# Fitting a minibinder to an OmpR/PhoB-type domain

The target is an OmpR/PhoB-type domain-containing protein from the Terrabacteria group, possibly just one domain of it. The site combines a largely hydrophobic helix face with neighbouring loops and a short strand. All structures and binding outcomes here are computed, not measured.

Target sequence: MYGNEGKIPLTPTEFKLLLTLAAKPGVVYSRLQLLETLEDGILNDERTVDAHISRIRKKIEDDPSDPVYIQTVYGFGYRFGDRL

Starting binder, 71 residues: PSSEEIAELIEEYRRKMKKVIKEARAFLDKYDDDDDEDDDDDEDDEEIYQRYIQKVIKFIIAWHRLLRLAR

The predicted pose of the binder on its target:
Amino acid sequence: MYGNEGKIPLTPTEFKLLLTLAAKPGVVYSRLQLLETLEDGILNDERTVDAHISRIRKKIEDDPSDPVYIQTVYGFGYRFGDRL
Amino acid sequence: PSSEEIAELIEEYRRKMKKVIKEARAFLDKYDDDDDEDDDDDEDDEEIYQRYIQKVIKFIIAWHRLLRLAR
């Protein structure tokens, strides 16, 4: 009847992306820069980064449709929000 | 608390968060490496990984709450 309650099921790839962004809040990373931090092999491309960000948001954002931690900088990439 | 006191707390938490992130990244690099072949300890590695995830997210939430107070 009991499962793994309280766990946040981030894959190593998702966690690595989160760590990259959170290490330097406010710094905008392009999709290519984020892709380069992934060491998962040749199957990843820039569109895969978007999917990973979406999955991370569903797991950590209070409202994934209005994200405050991982922000999109349209035309440039993603950043970890500092909202100052 | 004054705006200067809140700014100091934000910077203190940023330093703590950066340290936890550095530790988590170092663990993640070791977790990817096959040097640690001891299979009997693999249950501990998965549990440690989950603890780093929770710790990092906990710091992210706390730090972001401080940012909201500075607004």

The binder's first helix lies along target residues F15 to A23. Its second runs from the loop around target I8, past F15, to Y69 and F80. Each step edits the best design so far, and edits always name binder positions.

## 1. L28W, I57V and L67F

Suppose we claim that these edits improve predicted binding. Do you agree? The prediction disagrees: the variant is far worse, with no reliable bound arrangement. Binder L28 sits against target F15 and K16, I57 against I8, and L67 against D82 and L84. The larger rings may crowd their sites, but there are no dependable new contacts to check.

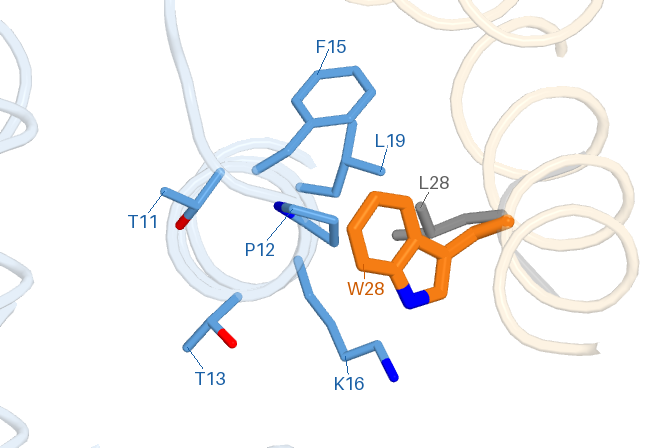
L28W, laid onto the earlier design's pose near target F15 and K16, with the old side chain gray, the new one orange and target residues blue. Throughout, dashed lines are the polar contacts of just the one model drawn; the text follows the consensus of the predictions, so the two can differ.

## 2. I21Y, L28R and I57L

Would skipping this set mean missing a gain? No, predicted binding falls steeply, and the binder cannot be placed with confidence. Binder I21 ordinarily nestles against target L19, A22 and A23, where tyrosine may be too large. Arginine at 28 would also bring positive charge close to target K16.

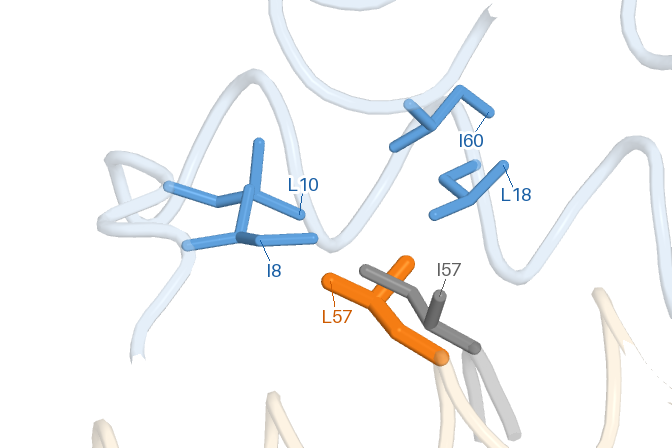
I57L beside target I8, L10, L18 and I60.

## 3. Q50M, I53K and L67A

Are these edits worth making? Probably not: binding is predicted to be far worse, and the docking is uncertain. Binder Q50 only grazes the target, but I53 rests on its hydrophobic I8, L10 and F15. Burying lysine there is a plausible cost, though alanine at 67 also removes most of a contacting side chain.

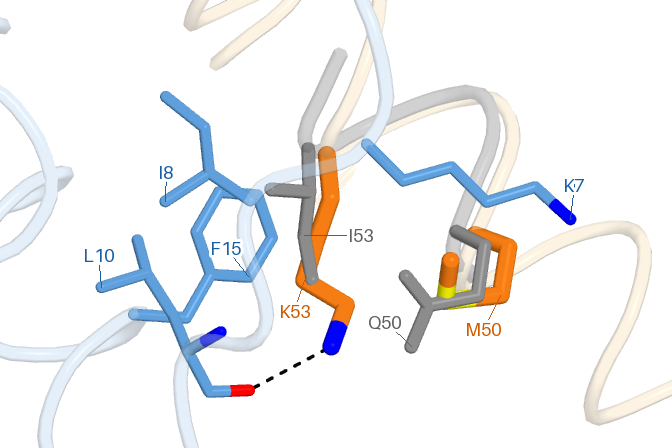
I53K and Q50M near target K7, I8, L10 and F15.

## 4. I57L, I61W and W63K

Is it fair to call this variant an improvement? No, it is predicted to bind worse. Binder L57 reaches target I60 as well as I8, and W61 settles on target Y69. However, K63 gives up the tryptophan's seat on target P25, F80 and D82, keeping only glancing contact, and binder I53 leaves target I8. Losing the broad ring at 63 may outweigh the additions.

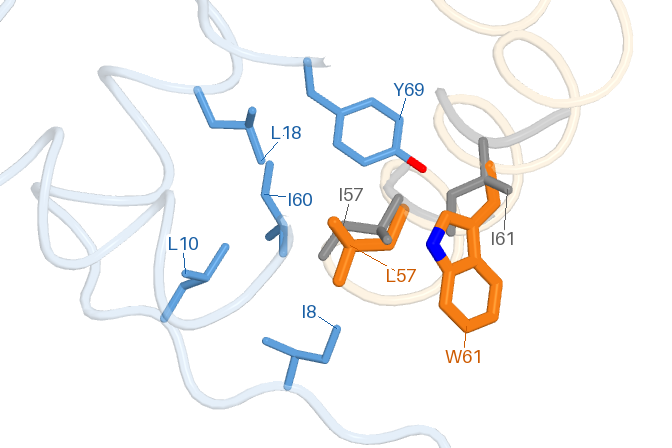
I57L and I61W with target I8, I60 and Y69.

## 5. Y49L, I60E and L67V

Would we lose anything by passing over these edits? No, the model gives a far poorer binder with no trustworthy placement. Leucine cannot reproduce binder Y49's hydrogen bonds to the backbone of target L10 and T11. Glutamate at binder position 60 would put a charge against target L18, Y69 and F80. Either could explain the fall.

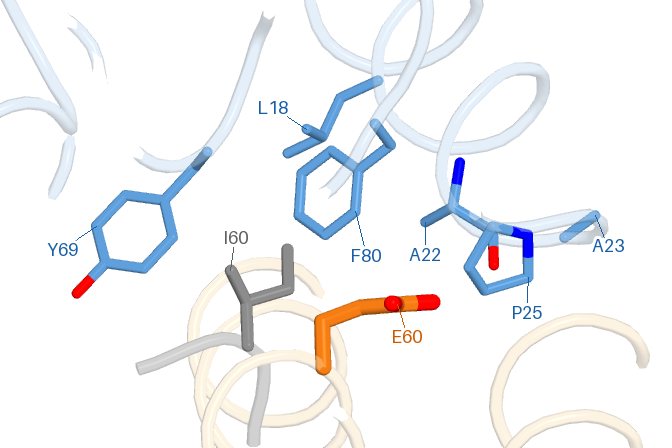
Binder edit I60E facing target L18, Y69 and F80.

## 6. M17Q, D36E and I53V

Does this combination pay off? Probably not, as a large drop in binding is predicted. Binder Q17 gains a hydrogen bond to the backbone of target A22, and loop position 36 still has no lasting contact. The shorter V53 keeps target L10 and F15 but loses I8. Despite some new packing nearby, binder D32's salt bridge to target K16 and V56's contact with L19 also disappear.

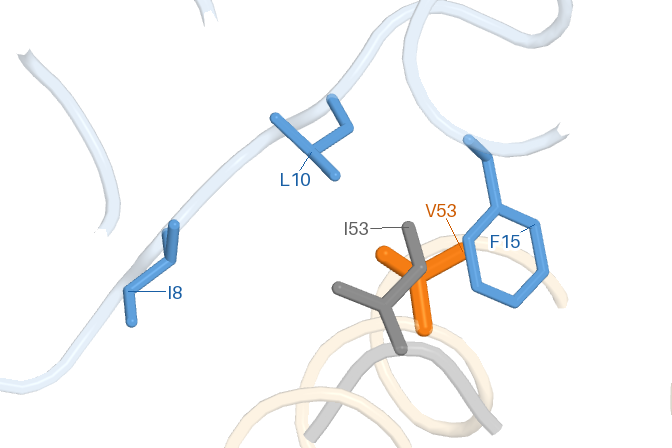
I53V beside target I8, L10 and F15.

## 7. D35E, I61R and R71Q

Would you back a claim that this variant does better? The prediction does: binding improves. Binder I61 only brushes target Y69, whereas R61 lies against the ring and hydrogen-bonds to the backbone of target I60. Arginine's long stem and polar tip seem suited to this edge. Binder Q71 newly touches target L84, while E35 stays clear of the interface. The credit cannot be divided, and all three edits carry forward.

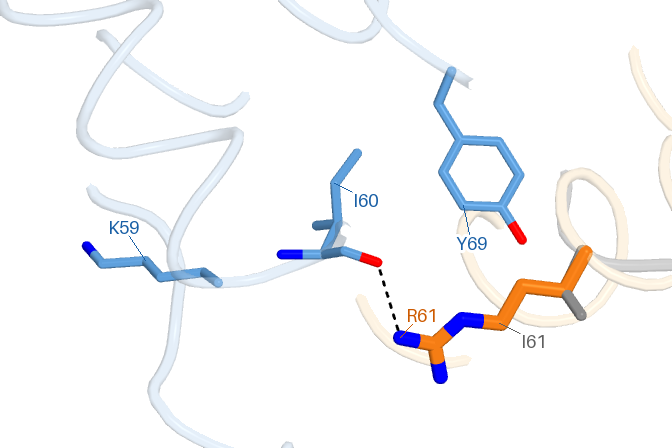
I61R near target K59, I60 and Y69.

## 8. L28Y, I57M and L67H

Is there a gain to miss by leaving these out? No, predicted binding declines sharply. Binder M57 adds contact with target I8, and H67 bonds to the backbone of D82. But Y28 trades target F15 for P12, and the salt bridge to K16 breaks. Binder Y49 and R61 also lose backbone hydrogen bonds, suggesting a wider disturbance.

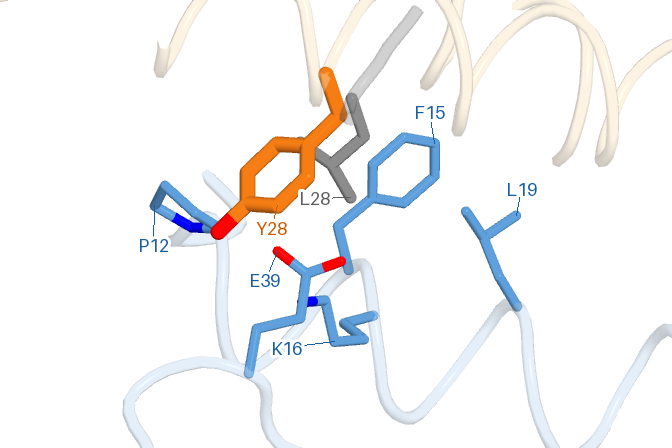
L28Y among target P12, F15, K16 and L19.

## 9. M17I, V56W and H64Y

Should we take up these edits? Probably not: the variant is predicted to be far worse and finds no convincing position on the target. Binder V56 fits against target F15 and L19, where tryptophan may lack room. Tyrosine at 64 could also upset the histidine's hydrogen bond to the backbone of target G81. Binder M17 has little contact to lose.

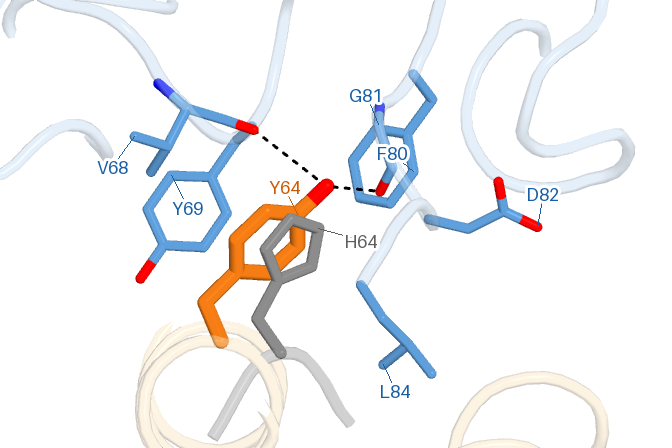
H64Y near target V68, Y69, F80 and G81.

## 10. L28F, L67Y and R68A

Does a claim of improvement hold for this set? No, the computed binding is much poorer. Binder F28 keeps target K16 but loses F15, so a larger hydrophobic group need not cover more of the patch. Binder Y67 adds target R83, and A68 still touches L84. These modest changes do not fully explain so large a fall.

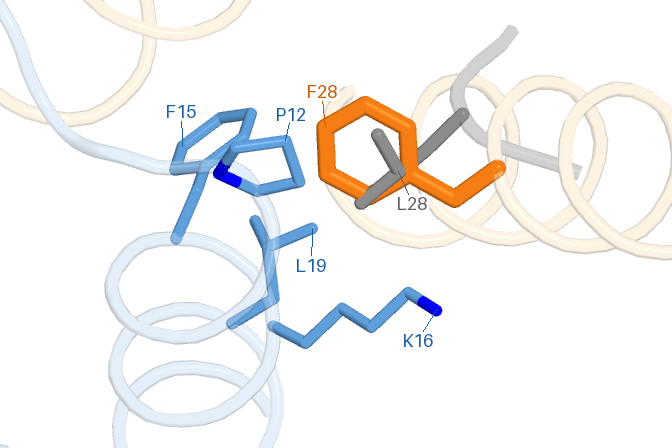
L28F beside target P12, F15, K16 and L19.

## 11. K18R, I21V and D32E

Would discarding these conservative edits cost us a better design? No, binding is predicted to weaken. Binder V21 keeps target L19, A22 and A23, E32 keeps the salt bridge to K16, and R18 just skims A23. The losses lie on the other helix, where binder R61 leaves target I60 and Y69, and H64 loses its bond to G81. Valine may fill its site less fully, but the link is unclear.

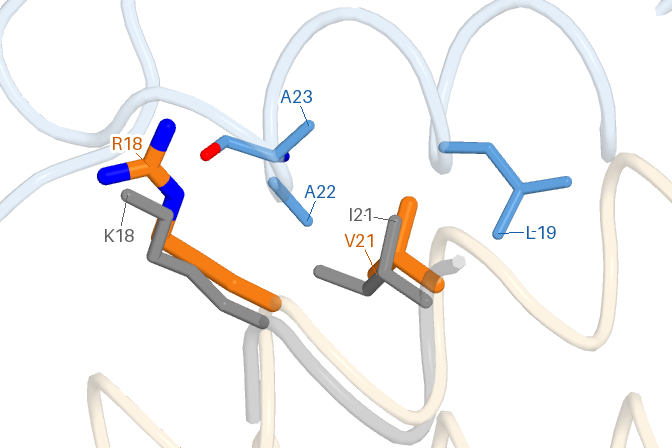
I21V and K18R facing target L19, A22 and A23.

## 12. L28N, R68P and Q71H

Is this trio worth having? Probably not, since predicted binding falls. Binder N28 keeps target F15 and bonds to the backbone of P12, but leaves K16, which also loses its salt bridge. Binder P68 still touches target L84, though proline may strain the helix end, and H71 loses that contact.

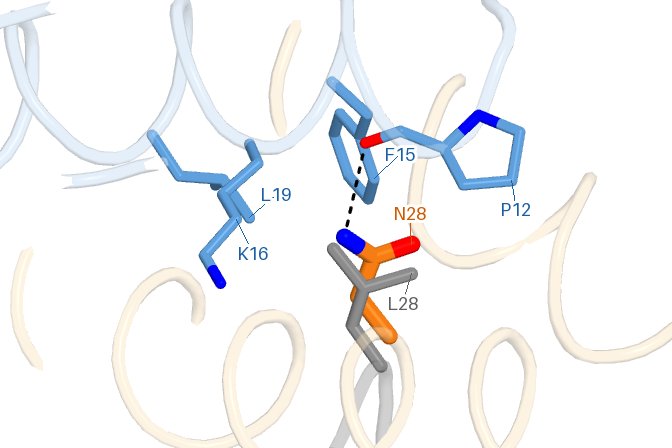
L28N near target P12, F15 and K16.

## 13. I21L, L28F and Q71M

Someone says this variant comes out ahead. Do you agree? The model does not, predicting far weaker binding. Binder L21 and M71 keep their predecessors' target partners. Binder F28 again loses target F15, this time touching P12, and both the K16 salt bridge and the G81 hydrogen bond go. A ring at 28 may seat the first helix poorly.

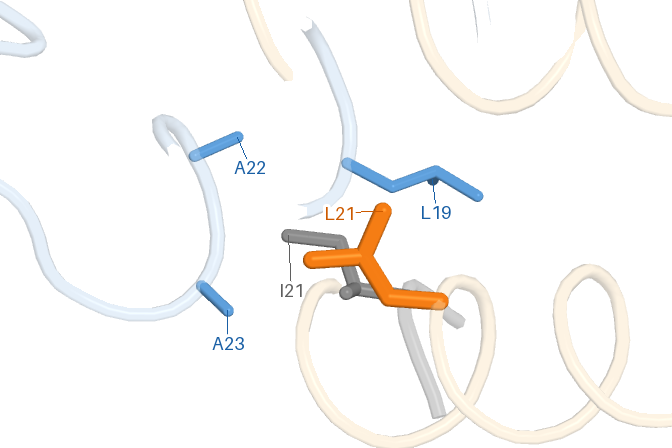
I21L against target L19, A22 and A23.

## 14. R14K, L28A and Y49K

If we set these edits aside, do we miss an advance? No, a steep decline in binding is expected. Binder A28 no longer reaches target F15 or K16. Binder K49 loses the tyrosine's packing on F15 and its bonds to the L10 and T11 backbone, while K14 gives up a faint contact with P25. Uncovering target F15 on both helices is a likely cost.

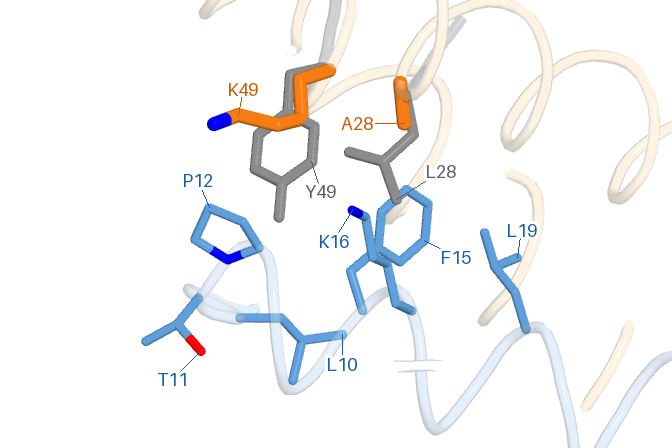
Y49K and L28A around target T11, P12, F15 and K16.

## 15. I21L, R25N and Q71D

Do these edits earn a place? Probably not: predicted binding is far worse. Binder L21 keeps the same neighbours, and D71 leaves target L84 to graze R83. Binder R25 hydrogen-bonds to target T20, whereas the shorter N25 bonds to K16 and touches L19. Binder D32's salt bridge to K16 disappears, so the new bond may come at its expense.

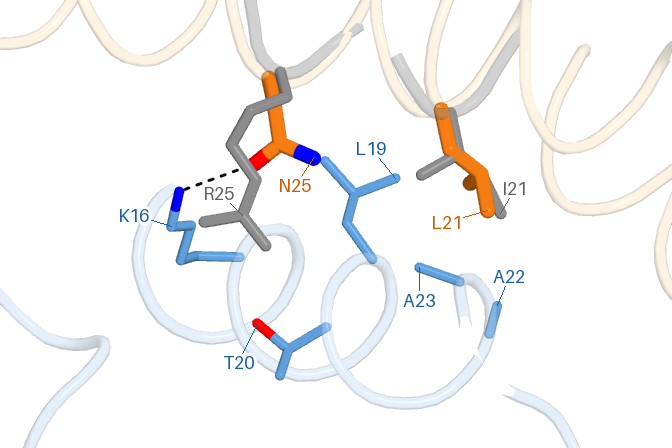
I21L and R25N along target K16, L19, T20 and A23.

## 16. Y52L, V56L and I57H

Would you agree that this variant outdoes the best design so far? The prediction agrees: it binds better. Binder L52 keeps target F15, while L56 moves from F15 and L19 to L18. Binder H57 packs between target I8 and I60 and takes over R61's hydrogen bond to the backbone of target I60. R61 now forms a salt bridge with target D62, and binder R14 and Q50 gain backbone bonds to A22 and I8. Histidine's ability to pack and bond may help, but no edit is isolated. All three carry forward.

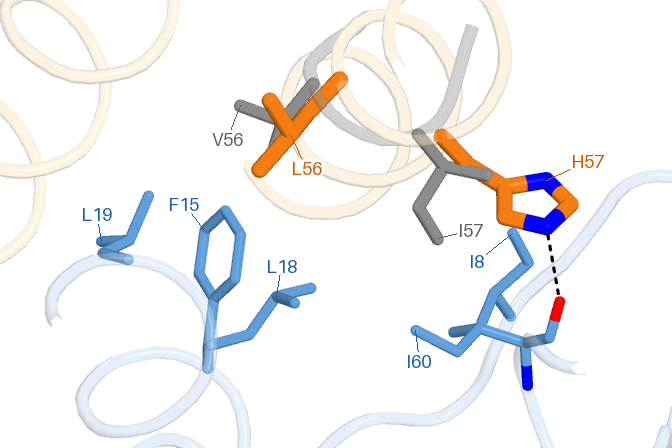
I57H and V56L with target I8, F15, L18, L19 and I60.

## 17. L28F, I53T and H64F

Would dropping this set forfeit a gain? No, binding is predicted to fall sharply. Binder F64 spreads beyond target V68 and Y69 onto F80, G81 and L84. Yet F28 loses target F15, the smaller, polar T53 loses I8 and F15, and binder R14 lets go of A22, A23 and P25. Extra packing elsewhere apparently cannot make up for this.

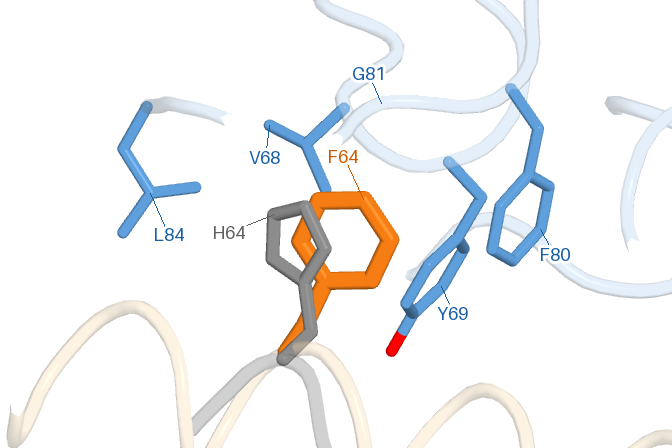
H64F among target V68, Y69, F80, G81 and L84.

## The resulting design

The best design overall comes from step 16 and carries D35E, Y52L, V56L, I57H, I61R and R71Q. It is predicted to bind far better than the start, with a confidently modelled interface.

Final sequence: PSSEEIAELIEEYRRKMKKVIKEARAFLDKYDDDEDEDDDDDEDDEEIYQRLIQKLHKFIRAWHRLLRLAQ

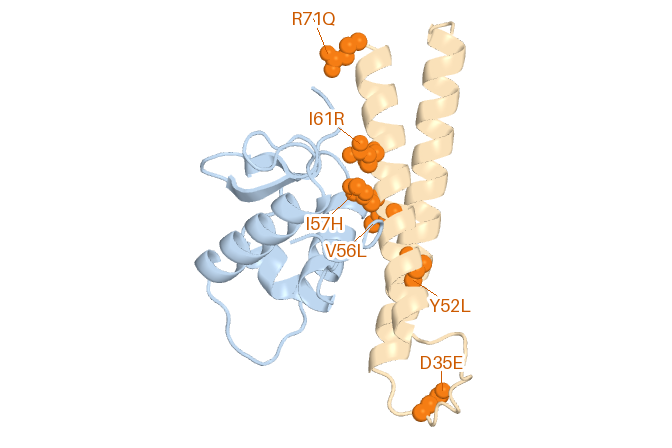
The whole final complex, with the target pale blue, the binder pale orange and side chains that differ from the start as orange spheres.

## What this target wants

The predictions favor a hydrophobic core of moderately sized side chains. Binder A24, L28, L52 and I53 surround target F15, with I21 on L19, A22 and A23, and L56 on L18. Farther along, binder I60 and the broad ring of W63 cover the patch around target F80.

At the edges, they favor residues that both pack and make polar bonds: binder Y49 at the backbone of target L10 and T11, H57 at the backbone of target I60, and R61 at Y69 and D62. An acid at binder position 32 complements target K16, and every variant seen to lose that salt bridge fares worse.

They disfavor replacing binder L28 or I21, shrinking I53, putting tryptophan at 56, and placing charges at 49, 53, 60 or 63. Because edits always come in groups, these cautions are inferences. Across the steps, the predictions favor adding polar contacts around a well-covered target F15 over simply adding bulk.